Side-chain recognition between a nanobody and an SMI1/KNR4 family protein

Target, an SMI1/KNR4 family protein from Kribbella (possibly one domain of it): MNDSTMDKVFDRLLSRGVSKSEFRGCSPQEIGEIKARQGVSAIPGEYLCYLQHIGRGAGSFQKGTDAYYPNVLDLKEAAEELLEENGSKIVLGPKSLVFEMHQGYEFAWFPDVETNRPAVNWYSEVSGDEIKEWPSLPAYLMYRLRGG

Starting nanobody: QVQLQESGGGLVQAGGSLRLSCAASGRTDSLKSMGWFRQAPGKEREFVATIFWSSGATYYTDSVKGRFTISRDNAKNTVYLQMNSLKPDDTAVYYCAAAERANFRYDQQDKYDYWGQGTQVTVSS

This is the structural model for those sequences.
Amino acid sequence: MNDSTMDKVFDRLLSRGVSKSEFRGCSPQEIGEIKARQGVSAIPGEYLCYLQHIGRGAGSFQKGTDAYYPNVLDLKEAAEELLEENGSKIVLGPKSLVFEMHQGYEFAWFPDVETNRPAVNWYSEVSGDEIKEWPSLPAYLMYRLRGG
Amino acid sequence: QVQLQESGGGLVQAGGSLRLSCAASGRTDSLKSMGWFRQAPGKEREFVATIFWSSGATYYTDSVKGRFTISRDNAKNTVYLQMNSLKPDDTAVYYCAAAERANFRYDQQDKYDYWGQGTQVTVSS
């Protein structure tokens, strides 16, 4: 059962020493730019909440990972190039949104942004097409925040 | 098919400023990012800064954050490195680099497709 919420994610960030003043949200215009560059017509509600509160950063959270505006604008193209380079059979569909890439060898994505509370898929060139999956964005982020 | 030309290097006293330029020519519409590396005598070439072409996203190595600014003039296909508060440790040959791919580790030199010939920056005490 997935009971994580974005509020729990934000509380966890605060408990780890990120101050509220370090939360940098995206503007409506920046969110529209993400939609356009990712080629999607919708933003899932939990990702919208993420973007509105920390879409441009949250202190040291995700240092070394490309997830924030404006880097997120390039991530779907980058993920497609990585999959091609690695000979992957994974195809990112037209409703997919790639919201995170770690140093060019791992990325996370929503396979279908039009789904209520979409799953999060994760690819690493180390494990290849044996991807990992979390039931939601907050579940994925809480996993990340536990160090694990 | 892309040529990079650096300019703006020279000798400057510690605490001073320089602006490096790198002009890209040829088939530049495929470029996804441009950046700067530097190599001091007897040391490995190290990442300095990069800018992603379409998004404008920038990255810096820690030792230059707050002192160096990378920027781009989209109309001229030119990247600039404004270097302020220069230190003797900044002395190096500075190389412009460009990549045609969005997927790369921007701090790794083997991920860049084109390189300039380098421009010398010397910071004296």
């Amino acid at each position: 059962m997935n009971d994580s919420t974005m509020d729990k994610v934000f509380d966890r960030l605060l408990s780890r020493g990120v101050s509220k003043s370090e939360f940098r949200g995206c503007s409506p215009q920046e969110i529209g730019e993400i939609k356009a560059r990712q080629g999607v017509s919708a933003i899932p509600g939990e990702y919208l909440c993420y973007l509105q509160h920390i879409g441009r950063g949250a202190g040291s959270f995700q240092k070394g990972t490309d997830a924030y505006y404006p880097n997120v604008l390039d991530l779907k193209e980058a993920a497609e190039e990585l999959l091609e380079e690695n000979g992957s059979k994974i195809v990112l569909g037209p409703k997919s949104l790639v919201f995170e890439m770690h140093q060019g060898y791992e990325f996370a994505w929503f396979p279908d942004v039009e789904t209520n509370r979409p799953a999060v898929n994760w690819y690493s060139e180390v494990s290849g097409d044996e991807i990992k999956e979390w039931p939601s964005l907050p579940a994925y982020l809480m996993y990340r925040l536990r160090g694990g | 098919q892309v040529q990079l030309q650096e300019s703006g290097g020279g000798l400057v006293q510690a605490g001073g400023s320089l602006r490096l330029s790198c002009a890209a020519s040829g088939r530049t519409d495929s470029l996804k990012s441009m950046g700067w590396f530097r190599q001091a005598p007897g040391k490995e070439r190290e990442f300095v800064a990069t800018i992603f072409w379409s998004s404008g996203a920038t990255y810096y190595t820690d030792s230059v954050k707050g002192r160096f600014t990378i920027s781009r003039d989209n109309a001229k296909n030119t990247v600039y490195l404004q270097m302020n508060s220069l230190k003797p440790d900044d002395t190096a040959v500075y190389y412009c680099a460009a990549a045609e791919r969005a997927n790369f580790r921007y701090d790794q030199q083997d991920k860049y497709d084109y390189w300039g010939q380098g421009t010398q920056v010397t910071v004296s005490s």

The site combines a largely helical surface, including the acidic Asp74, Glu77 and Glu81, with neighbouring strands and loops. Initially, the nanobody's CDR1 faces target Glu77, CDR2 lies by Arg37 and Pro70 to Asp74, and CDR3 runs past Ala78 toward Tyr105 and Glu125. Numbering is sequential along each chain, without an antibody scheme. All structures and effects on binding are computed, not measured. Each mutant is made from and compared with the parent, the best design so far.

1. The R105E mutant is predicted to be an impaired binder. In the parent, CDR3 Arg105 rests against target Tyr105 and forms a salt bridge with target Glu125. The mutant cannot be placed reliably, but reversing the charge would plausibly turn that attraction into repulsion. Arginine stays.

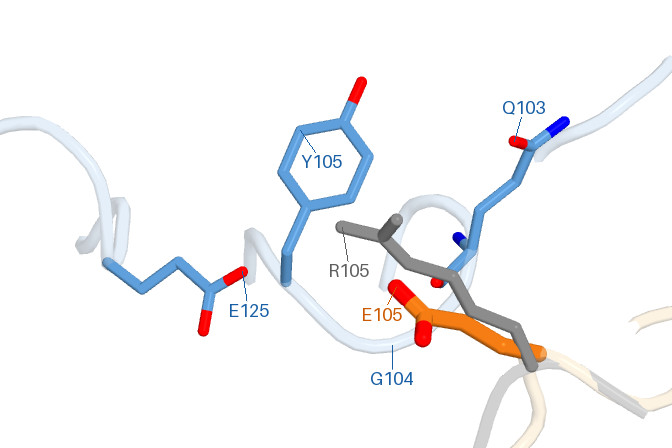
R105E overlaid on the parent's pose near target Tyr105 and Glu125, with the old side chain gray, the new one orange and target residues blue. Each close-up shows one of several predicted models, with close polar atoms joined by dashes; the text follows the consensus of the predictions, so the two can differ.

2. A57E + N103M: a worse binder by prediction. CDR2 Ala57 lies against target Asn71, while CDR3 Asn103 touches target Ala78 and Leu82 and makes a backbone hydrogen bond with Glu81. Both replacements are longer, and glutamate brings negative charge toward an acidic surface. With no dependable model of the complex, neither can be singled out, and both are dropped.

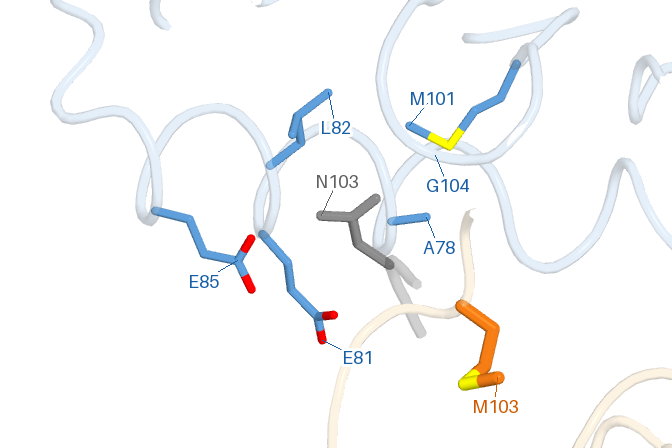
N103M overlaid on the parent's pose near target Ala78, Glu81 and Leu82.

3. Against this target, A102V is expected to bind far better than the parent. CDR3 Ala102 touches target Glu77 and Ala78 and has a backbone hydrogen bond with Glu81. Valine keeps these and also reaches Asp74, while binder Phe104 gains contact with target Asp66, Asp74 and Leu75. The branched side chain probably fills space against the helix and helps seat the loop. This mutant becomes the parent.

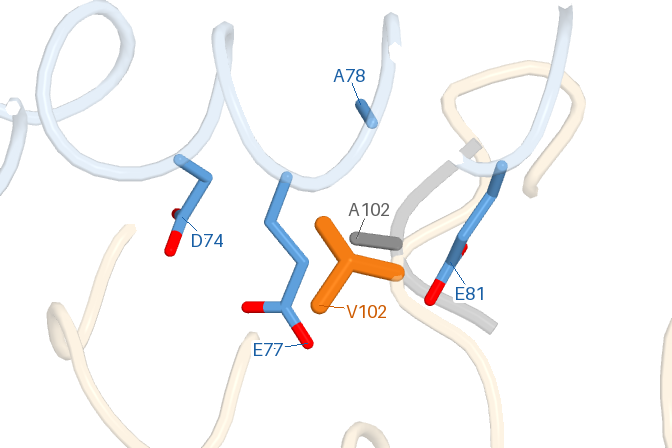
A102V beside target Asp74, Glu77, Ala78 and Glu81.

4. For W53L + N103S + F104M, the computed verdict is an improved binder. In this parent and the mutant alike, binder positions 53 (CDR2) and 103 (CDR3) make no lasting target contact. Met104 retains phenylalanine's contacts with target Asp66, Leu75, Ala78 and Met101 but not Asp74, and binder Val102 loses its Asp74 contact and its bond to Glu81. Flexible methionine may suit this mostly nonpolar patch, though the contacts do not explain the gain. All three changes are carried forward.

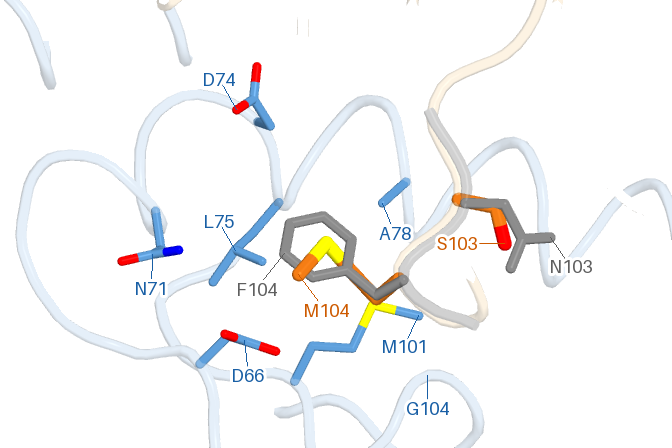
F104M and N103S with target Asp66, Leu75, Ala78 and Met101.

5. Q109E: essentially no change in predicted binding. Neither glutamine nor glutamate at this CDR3 position engages the target steadily, which may be why the added charge is tolerated. Binder Lys32 loses its packing against target Glu77 without evident cost. The parent is retained.

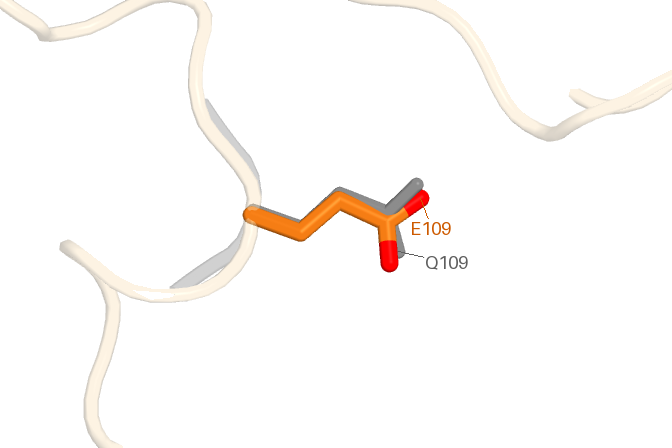
Q109E, with no target residue close enough to be drawn.

6. The S54D + Y59N + R105L mutant is modelled as a worse binder than the parent. In CDR2, Ser54 hydrogen-bonds to target Arg37, which Asp54 only grazes despite its complementary charge. Asn59 preserves tyrosine's hydrogen bond to target Asn71 but not its packing. Leu105 still lies against target Gly104 and Tyr105 but cannot pair with Glu125. Any of these losses could contribute, and the changes are discarded.

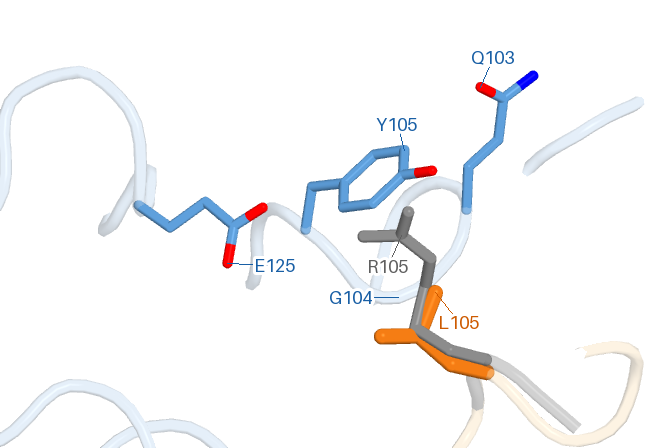
R105L near target Gly104, Tyr105 and Glu125.

7. For S30T + Y106V, the prediction is an improved binder. Neither position, in CDR1 and CDR3 respectively, holds a steady target contact before or after, so the effect is presumably indirect, perhaps through loop shape. Binder Ala57 gains contact with target Pro70 and Asn71, and Tyr59 gains a hydrogen bond to Asp66. Some packing is lost: binder Lys32 against Glu77, Tyr59 against Asn71 and Met104 against Asp66. Both changes enter the parent.

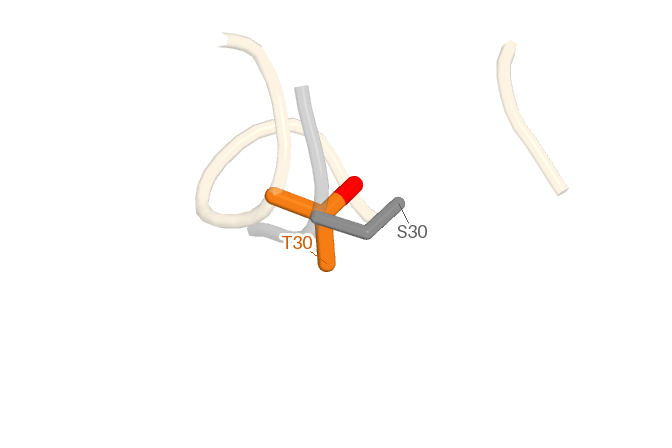
S30T, with no target residue near enough to be shown.

8. K32L + F52M + Y59I: a far worse binder by prediction. CDR1 Lys32 forms a salt bridge with target Glu77, which leucine hardly reaches. CDR2 Tyr59 hydrogen-bonds to target Asp66 and Asn71, whereas isoleucine merely brushes Asn71. Met52, like phenylalanine, lies against target Asp74. The lost polar pairings are a likely cause, though no change is tested alone. The parent stands.

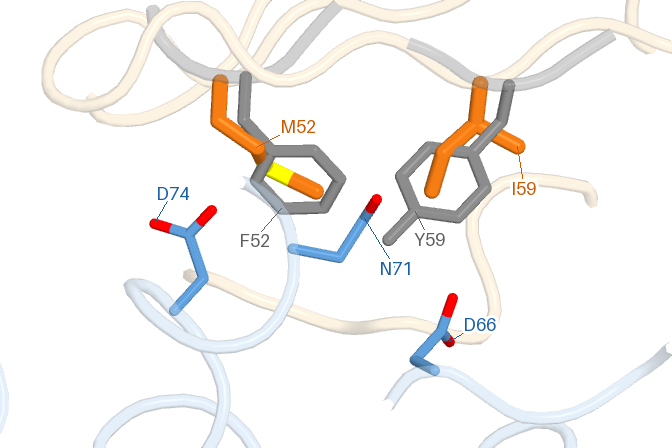
Y59I and F52M with target Asp66, Asn71 and Asp74.

9. R105Y is expected to bind far worse than the parent. Arg105 now hydrogen-bonds to the backbone of target Gly104 as well as pairing with Glu125. The new tyrosine contacts target Gly104 and Tyr105 and even hydrogen-bonds to Glu125, but lacks both the charge and the backbone bond. A neutral donor appears to be a poor substitute for the guanidinium group, so arginine is kept.

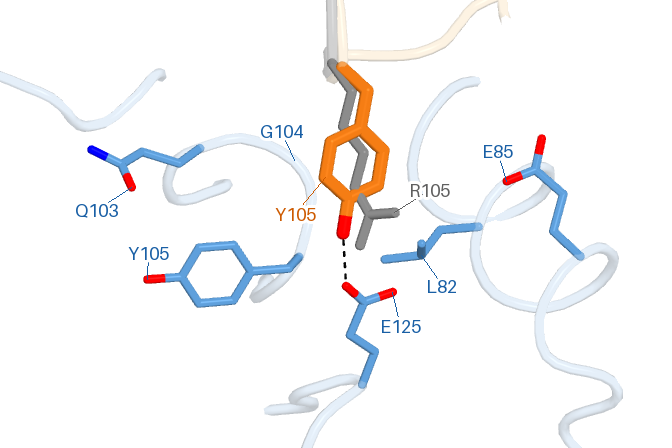
R105Y beside target Gly104, Tyr105 and Glu125.

10. For D29F + M104F + V106Y, the computed verdict is an impaired binder. Two earlier changes are reversed here. Phe104 covers the same target residues as methionine and adds Asp66, while binder positions 29 (CDR1) and 106 remain without stable contacts. Binder Ala57 loses target Pro70 and Asn71, and Tyr59 trades its hydrogen bond to Asp66 for packing on Asn71. That shift in CDR2 may outweigh the extra contact at 104. The mutant is set aside.

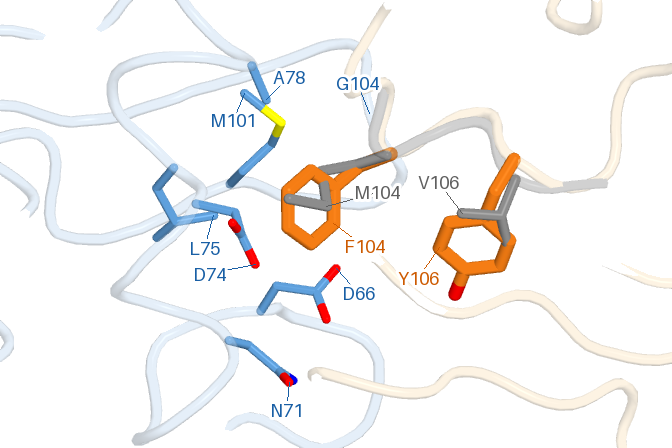
M104F and V106Y with target Asp66, Asp74, Leu75, Ala78 and Met101.

11. S54T + R101L + R105H: much weaker predicted binding. Thr54 touches target Arg37 without serine's hydrogen bond. CDR3 Leu101 rests against target Glu81 as arginine does, but removes a positive charge near an acidic helix. His105 keeps the bond to the target Gly104 backbone yet loses the Glu125 salt bridge, plausibly because histidine is shorter and mostly neutral. None is adopted.

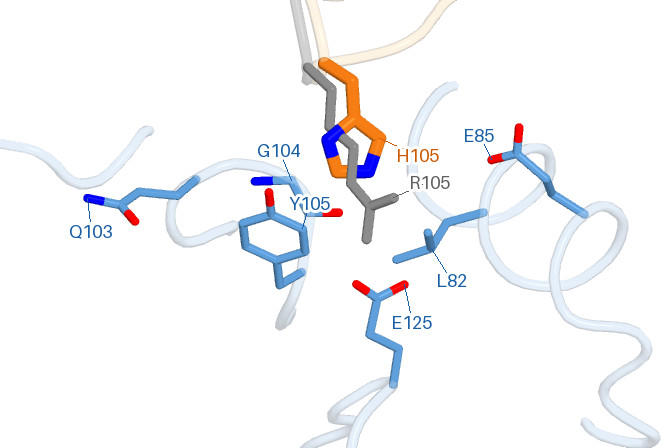
R105H near target Gly104, Tyr105 and Glu125.

12. The S55I + R105W mutant is modelled as a far worse binder than the parent. CDR2 Ser55 touches target Leu73 and hydrogen-bonds to Asp74. Isoleucine has no hydroxyl for that bond, and tryptophan has no charge to offer target Glu125. These explanations rest on chemistry alone, since the mutant's placement is uncertain. The parent is unchanged.

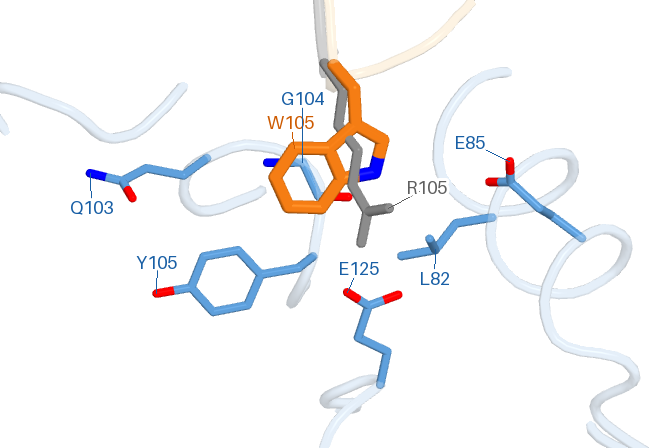
R105W overlaid on the parent's pose near target Gly104, Tyr105 and Glu125.

13. For F52D, the prediction is a severely impaired binder. The CDR2 phenylalanine lies against target Asp74, and aspartate sets a second carboxylate there, where repulsion is likely. The neighbours also rearrange: binder Tyr59 leaves target Asp66 and bonds to Asp74, and Ala57 loses Asn71. Charge and the missing ring may both matter. Phenylalanine stays.

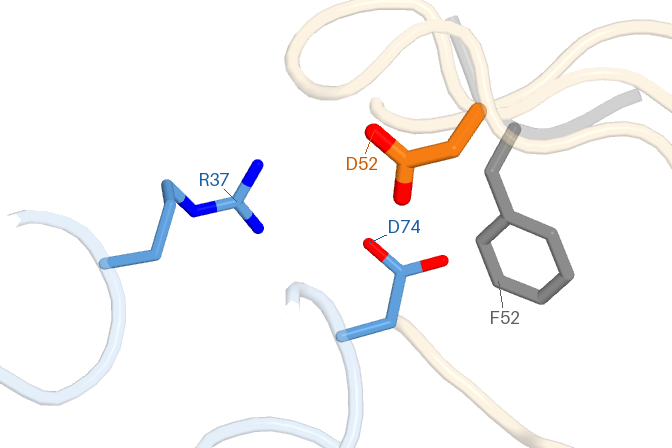
F52D with target Arg37 and Asp74.

14. S55A + V102F + R105Q: a far worse binder by computation. Ala55 still touches target Leu73 but cannot hydrogen-bond to Asp74. Phe102 adds Asp74 to valine's contacts, while binder Phe52 loses that same residue, possibly displaced by the new ring. Gln105 preserves the bond to the target Gly104 backbone but not the Glu125 salt bridge. The causes cannot be separated, and the parent remains.

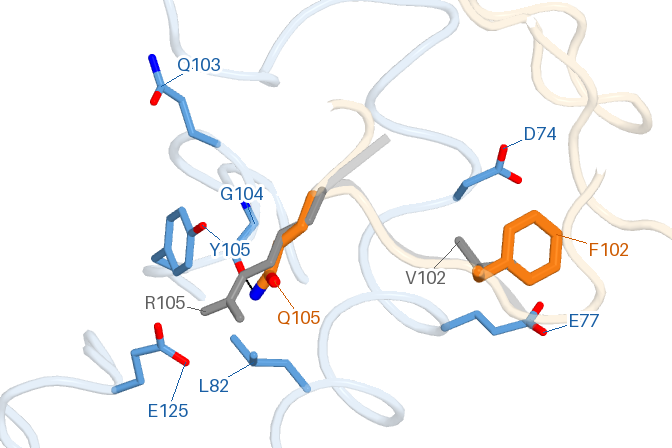
R105Q and V102F with target Asp74, Glu77, Gly104 and Glu125.

15. The F52M + S54T + A57P mutant is expected to bind worse than the parent. Met52 maintains contact with target Asp74, but Thr54 scarcely reaches Arg37, and Pro57 keeps Pro70 while losing Asn71. Binder Tyr59, though unchanged, loses its hydrogen bonds to target Asp66 and Asn71. Proline's constrained backbone or threonine's extra methyl group may disturb CDR2. These changes are not kept.

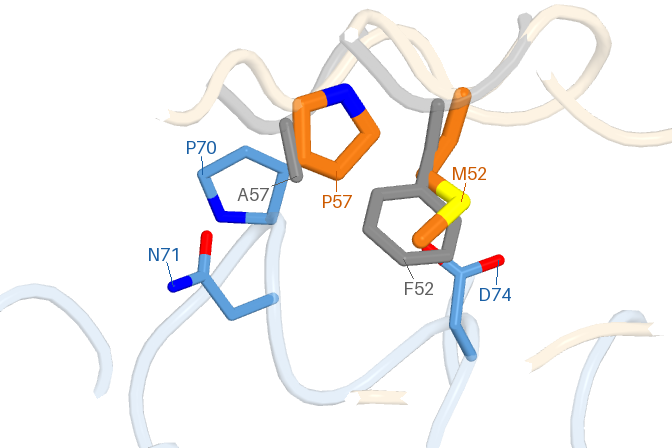
A57P and F52M with target Pro70, Asn71 and Asp74.

16. For F52L + S54K + R105L, the computed verdict is a greatly impaired binder. No trustworthy complex emerges. Judging from the parent, Lys54 would put a positive charge beside target Arg37, Leu105 would forfeit the Glu125 salt bridge, and Leu52 would offer Asp74 less surface. The parent is retained.

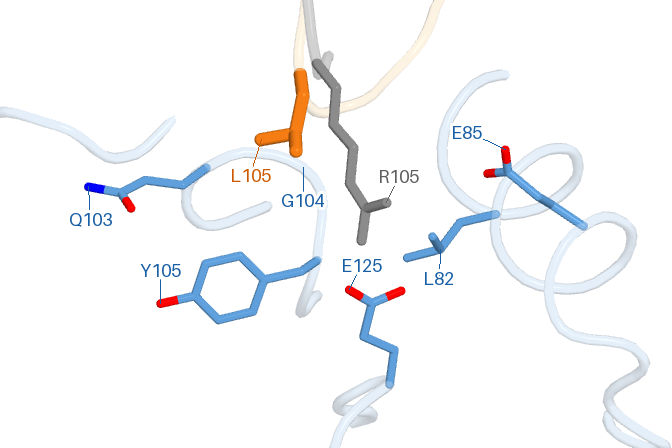
R105L overlaid on the parent's pose beside target Gly104, Tyr105 and Glu125.

17. S54Q + S55I + R105E: far weaker binding is predicted. The changes replace the small serines that bond to target Arg37 and Asp74 with larger residues and turn an acid toward Glu125. The binding geometry is unresolved, so crowding and repulsion are only inferences. The mutant is discarded.

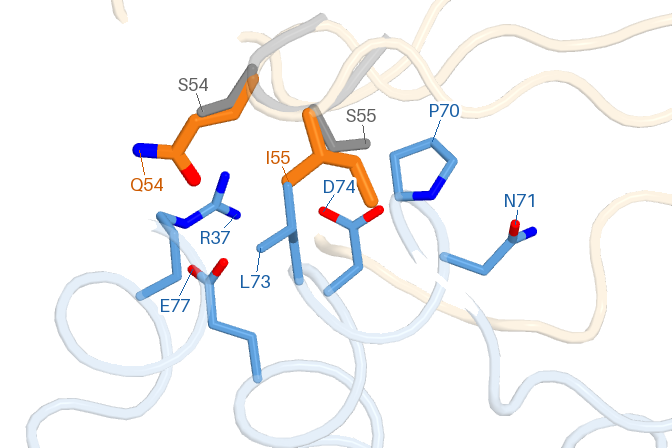
S55I and S54Q overlaid on the parent's pose near target Arg37, Leu73 and Asp74.

The best design overall is mutant 7, carrying S30T + W53L + A102V + N103S + F104M + Y106V. Its interface is modelled with confidence, and it is predicted to bind far better than the starting nanobody.

Final sequence: QVQLQESGGGLVQAGGSLRLSCAASGRTDTLKSMGWFRQAPGKEREFVATIFLSSGATYYTDSVKGRFTISRDNAKNTVYLQMNSLKPDDTAVYYCAAAERVSMRVDQQDKYDYWGQGTQVTVSS

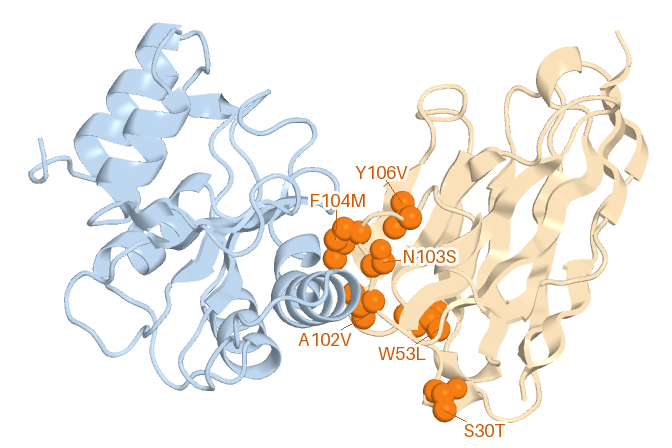
The final complex, with the target pale blue, the binder pale orange and the side chains that differ from the start as orange spheres.

For this target, the predictions favor nonpolar CDR3 side chains against the helix, flanked by positive charges. Valine at binder position 102, over target Glu77 and Ala78, gives the only gain traceable to a single change. Methionine at 104 covers target Leu75, Ala78 and Met101, although its benefit is never isolated. Arginine is preferred at 105, where it reaches target Glu125 and the Gly104 backbone, and every mutant lacking it fares worse. Binder Lys32 and Lys111 pair with target Glu77 and Glu85 in the final model.

In CDR2, the models favor Phe52 against target Asp74, small hydroxyl-bearing serines at 54 and 55 for Arg37 and Asp74, Ala57 against Pro70 and Asn71, and Tyr59 bonding to Asp66 and Asn71. Apart from position 52, this evidence comes from combined changes. The predictions argue against acids at 52 or 105 and against trading the polar pairings for nonpolar bulk, even where the replacement still touches the target.